A nanobody against a Pseudonocardiaceae anti-sigma factor antagonist

The nanobody covered a mostly helical surface of its target, an anti-sigma factor antagonist from Pseudonocardiaceae. There, a patch of leucines and valine lay beside serines, a histidine and several charged side chains.

Target sequence: MELVITADRSDDAVIVRAKGEVDLGTVAQLTSALDAACDEASPPLAVVADLGGVTFLASSGLSALVRAHERCEDAGTPLRVIVGNRAVLRGFEVTGLDKLLDIREGE

Starting nanobody: QVQLVESGGGLVQPGGSLRLSCAASGFKVRLSDMTWVRQAPGKGPEWIADISALGDIDRDDSTKGRFTISRDNAKNTLYLQMTSLKPEDTALYYCTAIPIYDRLAGSDKRYRGPGTQVTVSS

Modelled complex:
Amino acid sequence: MELVITADRSDDAVIVRAKGEVDLGTVAQLTSALDAACDEASPPLAVVADLGGVTFLASSGLSALVRAHERCEDAGTPLRVIVGNRAVLRGFEVTGLDKLLDIREGE
Amino acid sequence: QVQLVESGGGLVQPGGSLRLSCAASGFKVRLSDMTWVRQAPGKGPEWIADISALGDIDRDDSTKGRFTISRDNAKNTLYLQMTSLKPEDTALYYCTAIPIYDRLAGSDKRYRGPGTQVTVSS
Repeated sequence: MELVITADRSDDAVIVRAKGEVDLGTVAQLTSALDAACDEASPPLAVVADLGGVTFLASSGLSALVRAHERCEDAGTPLRVIVGNRAVLRGFEVTGLDKLLDIREGE
Repeated sequence: QVQLVESGGGLVQPGGSLRLSCAASGFKVRLSDMTWVRQAPGKGPEWIADISALGDIDRDDSTKGRFTISRDNAKNTLYLQMTSLKPEDTALYYCTAIPIYDRLAGSDKRYRGPGTQVTVSS
């Protein structure tokens, strides 16, 4: 299954948009994009990981977001994660990551 | 290499205070579930307090108000501040860790250090 990543920039944030499935075979694309976003963003810019188009998020994807959190925290950069469905949201909830990460439901 | 090294123990009079340290290497304390445990001679391990990766703290009722768990993420170190020490607090104190990346990878491994001895005696 394919994963498509696009990057965008607003006045307030560097945005990484993901569409498809995030698993061991695709997660490297997400990791690379989040690394680039964290490098580009500097306070007061945020990094937004927009997973609104993600239909499946494996544990490797959860680890990639913790890694992004770690990089952003070290840089003093806010990280927000947007989720698009309840199955993905539950993955964060059952691991407790919804308490570590700033998770928002898509708008 | 994951390592945990405790320090700060020693001999102290009843009513005294000690601060125990647990220096971590090979993983980040801020991204780990950390616990203080003690074990007195001839007894099983006794949980004292934990601090989650999220900063949530839970403490055993019997030492609540006398023992405070905290961490310094910049120094990668966990602390246990102990006050109003009593002879029954005499034990080997050690820390444990479950790094978040290990948990997400499905590991049930909990790391522990060798401990530091606390002896409360007149």

All structures and outcomes were computed, with effects on binding inferred from modelled complexes rather than measured. Numbering runs sequentially along each chain, not by an antibody scheme. Every substitution was made in the binder, starting from the best design so far, the incumbent.

1. Y101→V replaced a CDR3 tyrosine that lay against target V66 and R67 and hydrogen-bonded to E70 and the R67 backbone. The change was predicted to be harmless, and the starting design stayed. Valine kept the packing and formed a backbone hydrogen bond to target S63, perhaps offsetting the lost bonds.

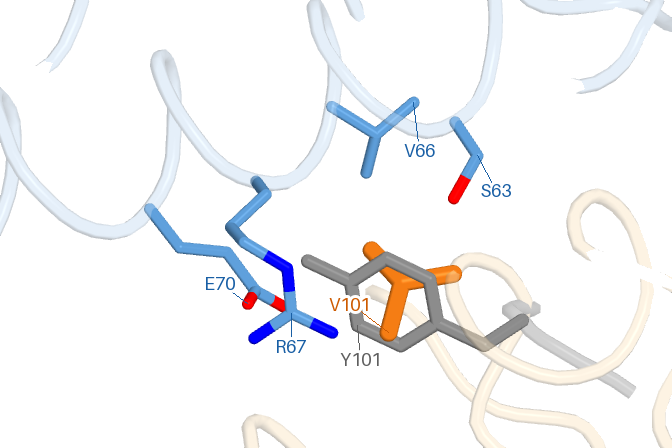
Y101→V, with the old side chain in gray, the new in orange, and target S63, V66, R67 and E70 in blue. Here and below, any dashes link polar atoms that lie close in one sampled model; only those that persist from model to model count as bonds in the text.

2. R103→I removed a CDR3 arginine that hydrogen-bonded to the backbone of target T95. The variant came out ahead in the prediction and became the incumbent. Isoleucine found no stable partner, so the benefit may have been indirect: binder L31 now touched target H69, and binder Y101 gained contacts with target S63 and E70, although some other contacts lapsed.

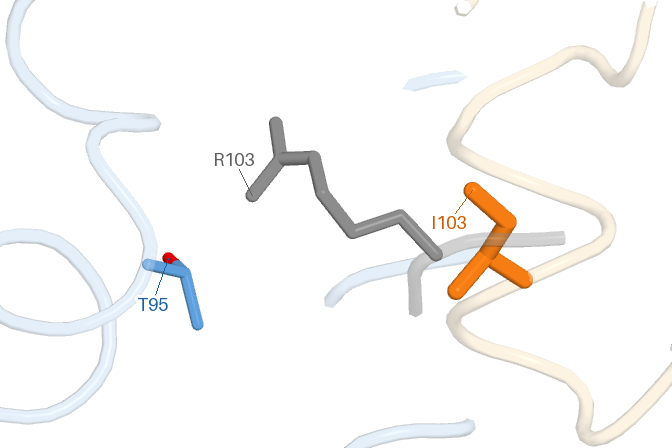
R103→I beside target T95.

3. L31→G/L104→E changed two leucines. In CDR1, L31 touched target V66, H69 and E70; in CDR3, L104 touched target L62 and S63 and bonded through its backbone to S59. The predicted loss was large. No reliable binding pose emerged, plausibly because glycine removed packing and glutamate brought charge to a nonpolar patch, though their effects were not separated.

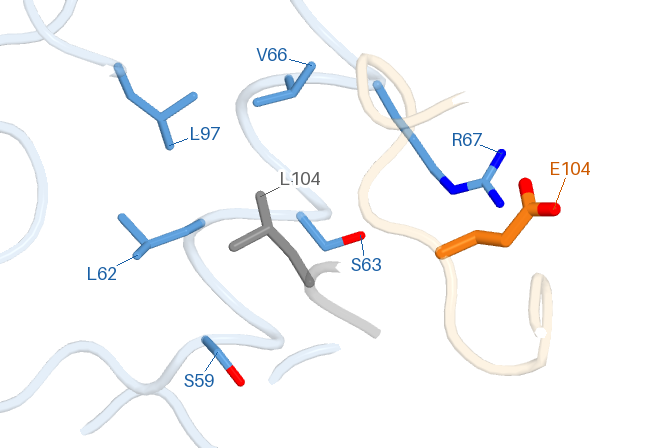
L104→E overlaid on the incumbent's pose, near target S59, L62, S63 and L97.

4. A105→D/R110→E altered a CDR3 alanine that grazed target S63 and a CDR3 arginine with no lasting target contact. The pair was predicted to be helpful and was carried forward. D105 hydrogen-bonded to target S63 and formed a salt bridge with R67, while E110 remained unengaged. That charge pairing offered a likely explanation, but neither substitution was tested alone.

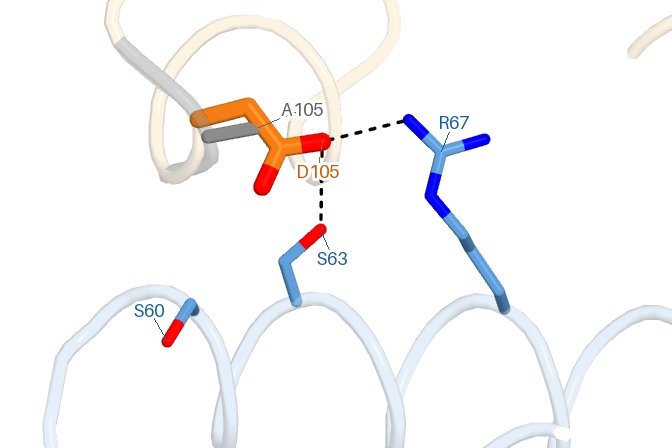
A105→D with target S60, S63 and R67.

5. K28→S/Y101→L replaced a CDR1 lysine that touched target E70 and paired with D74, along with the tyrosine that now spanned target S63, V66, R67 and E70. This variant came out far behind in the prediction and could not be placed with confidence. Losing the salt bridge, the aromatic ring or both may have been responsible.

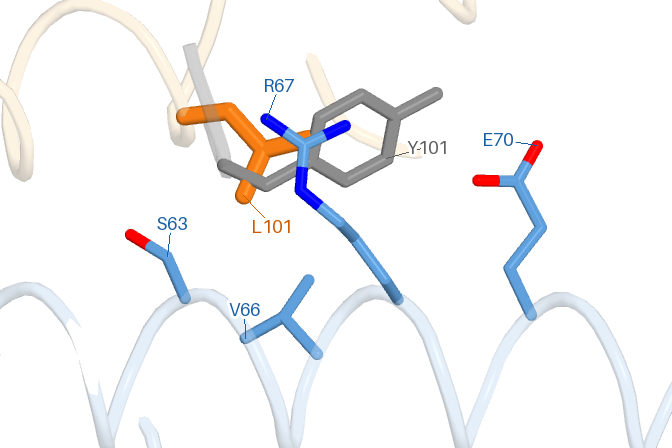
Y101→L with target S63, V66, R67 and E70.

6. L31→Y enlarged the side chain resting on target V66, H69 and E70. The prediction came out about level, leaving the incumbent in place. Tyrosine kept those contacts, reached target L100 and hydrogen-bonded to H69 and E73. These additions may have been cancelled by the loss of hydrogen bonds from binder K28, R30 and Y101.

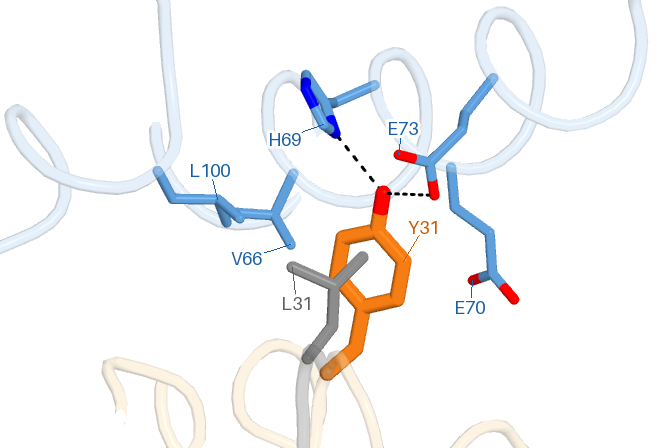
L31→Y among target V66, H69, E70, E73 and L100.

7. Y101→A removed the ring covering target S63, V66, R67 and E70, together with its hydrogen bond to E70. The result was a predicted loss. Alanine still touched target V66 and R67 and made backbone hydrogen bonds to S63 and R67, but it no longer reached E70, which probably contributed.

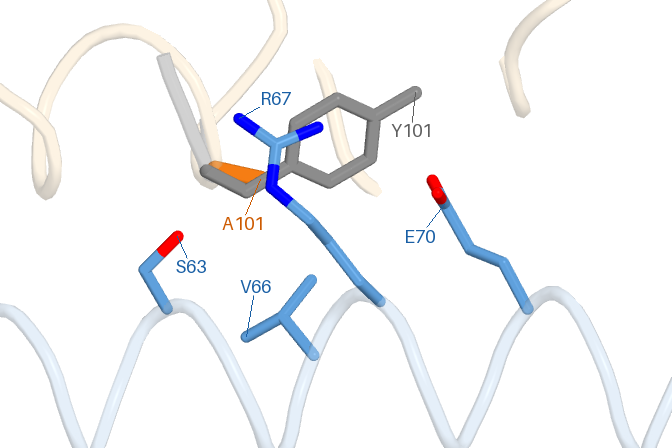
Y101→A facing target S63, V66, R67 and E70.

8. Y101→V was tried again, now on an incumbent whose tyrosine also lay against target S63 and E70. It was predicted to be very harmful. Valine retained only the packing against target V66 and R67, and binder D102 lost its salt bridge to target R67. The contrast with round 1 suggested that the interface had come to depend more on the tyrosine.

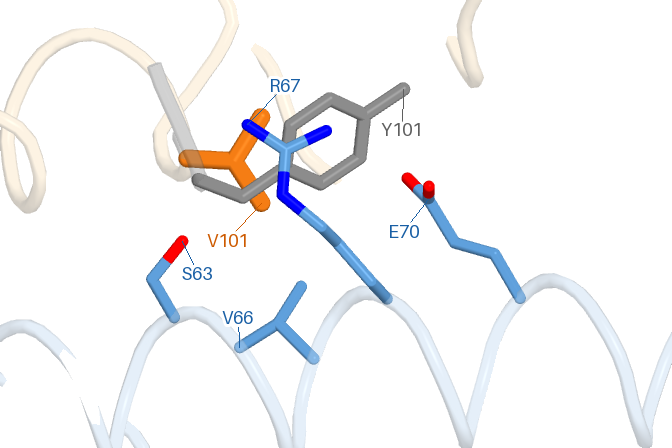
Y101→V against target S63, V66, R67 and E70.

9. F27→G/L31→I changed a CDR1 phenylalanine that only brushed target E70 and the leucine on target V66, H69 and E70. A large predicted loss followed, with no dependable pose. Glycine may have loosened the loop, or isoleucine's branching near the backbone may have fitted poorly; the pair left the cause open.

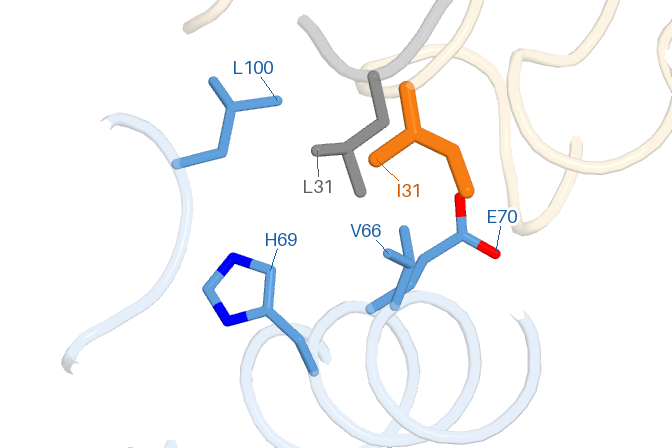
L31→I overlaid on the incumbent's pose, with target V66, H69, E70 and L100.

10. Y101→N put a short amide in place of the ring that lay across target S63, V66, R67 and E70. In the prediction it fell far behind. The complex had no well-defined arrangement, suggesting that an ability to form hydrogen bonds was not enough here.

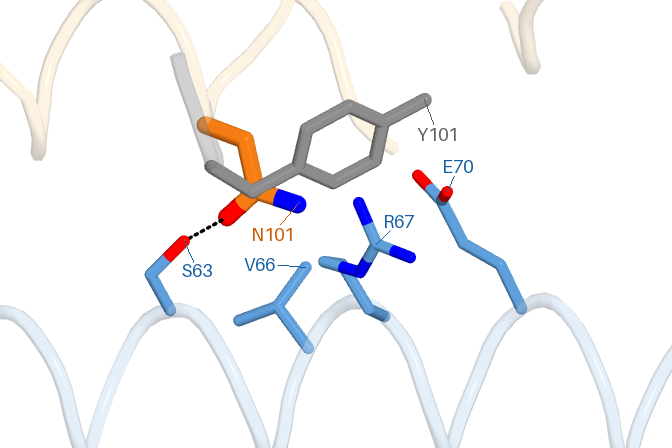
Y101→N near target S63, V66, R67 and E70.

11. I103→R restored the starting arginine where isoleucine had no persistent target contact. This brought a predicted gain, and the variant became the incumbent. Arginine made no steady contact either, so contacts did not explain the result. The reversal of round 2 might reflect a better charge balance in a loop that had since acquired D105 and E110.

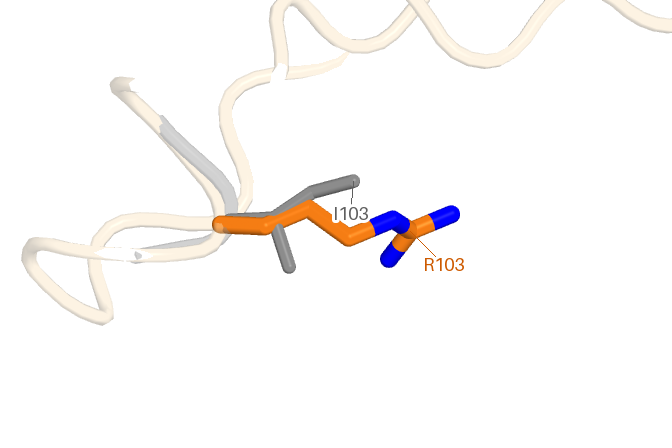
I103→R, with no target residue close enough to be drawn.

12. L104→G deleted the side chain now nestled against target L62, S63 and L97. The substitution was predicted to be severely harmful, and no trustworthy pose remained. Leucine probably served as a hydrophobic anchor, although glycine's flexibility could also have unsettled CDR3.

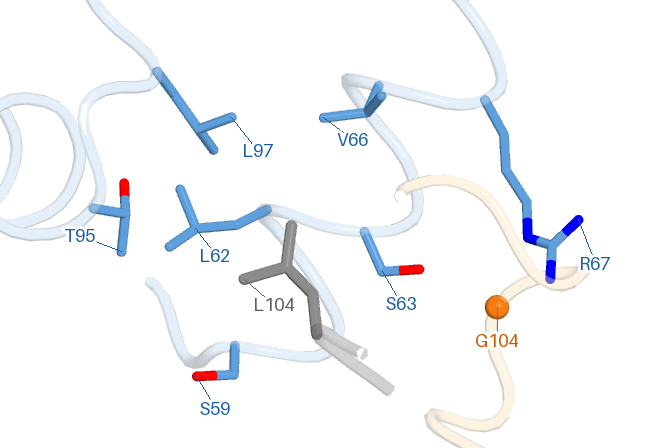
L104→G overlaid on the incumbent's pose, near target L62, S63, T95 and L97.

13. L54→T/Y101→L exchanged a CDR2 leucine touching target G96 and L100, and the tyrosine bonded to target E70. The variant trailed far behind in the prediction. T54 met target K99 and L100, while L101 covered target S63, V66 and R67 but missed E70. That gap may have mattered, though the share of each substitution was unresolved.

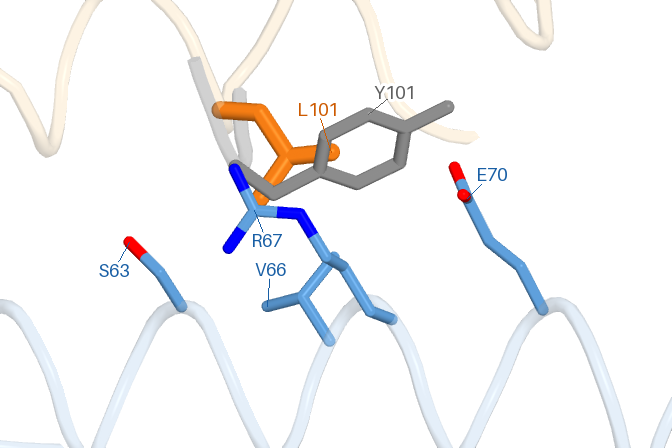
Y101→L beside target S63, V66, R67 and E70.

14. L31→V shortened the leucine that by now touched target V66, H69, E70 and L100. The predicted loss was substantial, far below the incumbent. Valine held target V66 and E70 but reached neither H69 nor L100. Since tyrosine had touched all four and been tolerated, reach seemed important at this position.

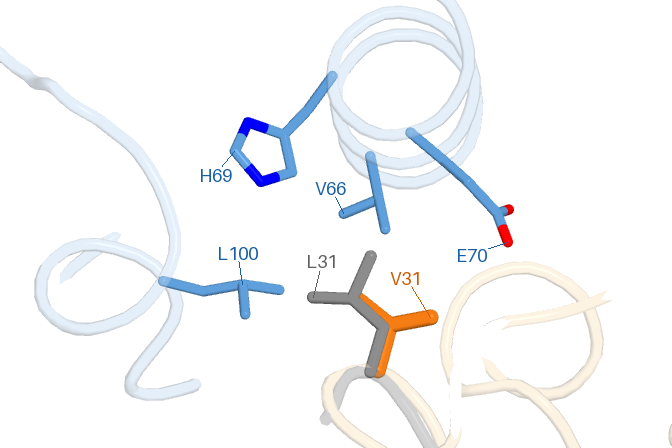
L31→V with target V66, H69, E70 and L100.

15. Y101→F removed only the hydroxyl from the tyrosine that hydrogen-bonded to target E70. The outcome was a large predicted loss, without a credible pose. This pointed to a role for the hydroxyl, but the bond alone seemed an incomplete explanation: alanine had cost less, and round 6 had lost the same bond without a net penalty.

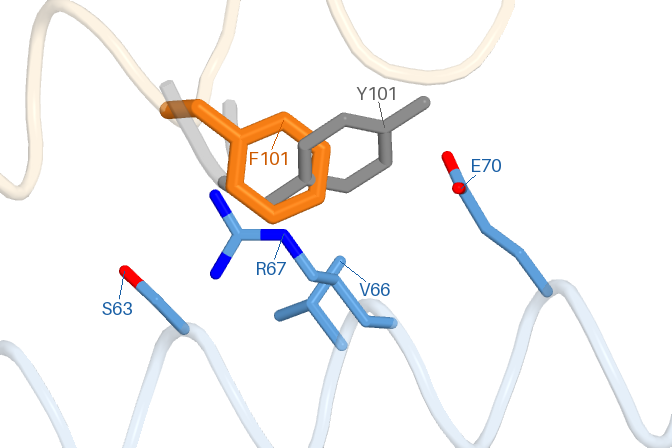
Y101→F facing target S63, V66, R67 and E70.

16. K28→S/R103→L replaced the lysine that touched target E70 and paired with D74, and an arginine without a stable target partner. Together they were predicted to be harmful. S28 kept the contacts with target E70 and added a hydrogen bond to it, while L103 stayed unengaged. The missing salt bridge to D74 was a plausible cause, but the change at 103 could also have contributed.

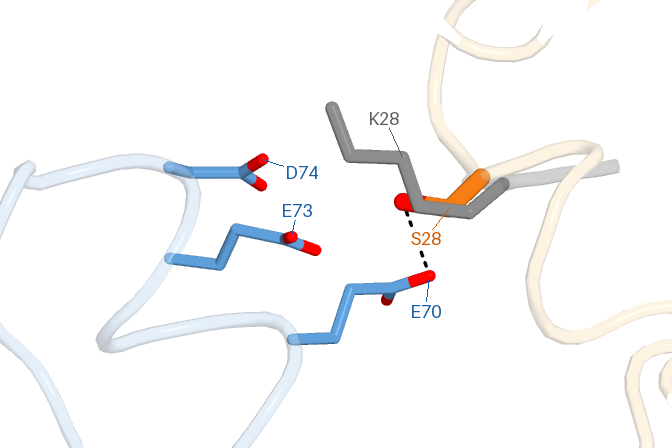
K28→S near target E70, E73 and D74.

17. Y101→L, this time alone, replaced the ring spanning target S63, V66, R67 and E70. It came out far behind in the prediction. Leucine kept the first three partners but lost E70, and binder K28, L31 and I100 each gave up a contact. Tyrosine therefore appeared to help seat its neighbours as well.

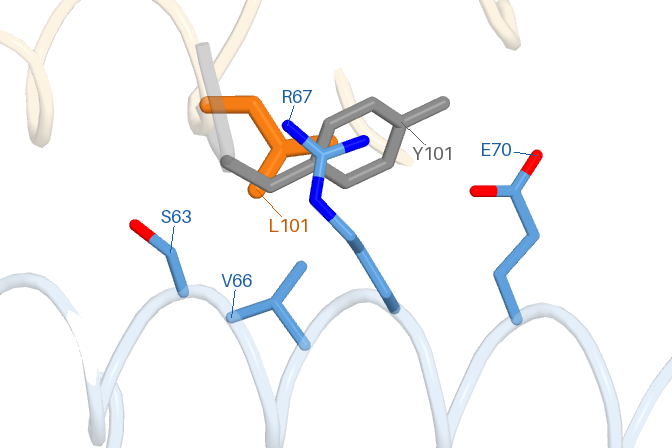
Y101→L against target S63, V66, R67 and E70.

The best design was the incumbent from round 11. It differed from the start only by A105→D/R110→E, yet came out far ahead of it in the prediction, with a confidently modelled interface.

Final nanobody: QVQLVESGGGLVQPGGSLRLSCAASGFKVRLSDMTWVRQAPGKGPEWIADISALGDIDRDDSTKGRFTISRDNAKNTLYLQMTSLKPEDTALYYCTAIPIYDRLDGSDKEYRGPGTQVTVSS

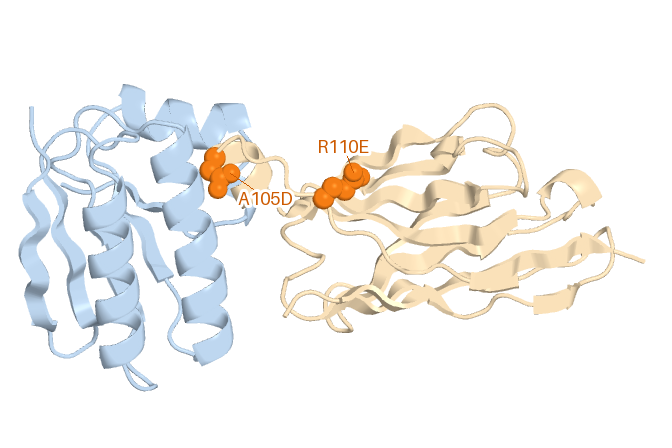
The final complex, with the target in pale blue, the binder in pale orange, and the A105→D/R110→E side chains as orange spheres.

On this target, the predictions favored a packed centre bordered by complementary charges. The centre called for tyrosine at binder position 101, lying across target S63, V66, R67 and E70, and leucine at 104, against target L62 and L97. Binder position 31 needed enough length to reach target H69 and L100, which leucine or tyrosine supplied. Binder L54 and I100 added nonpolar contacts, though neither was tested alone.

At the border, the favored design set binder K28 and R30 opposite target D74 and E73, and binder D102 and D105 opposite target R67. D105 was favored in company with E110, and arginine was preferred to isoleucine at 103 once both were present. The predictions argued against shortening L31, stripping the side chain from L104, or replacing Y101 in the improved interface, even with phenylalanine.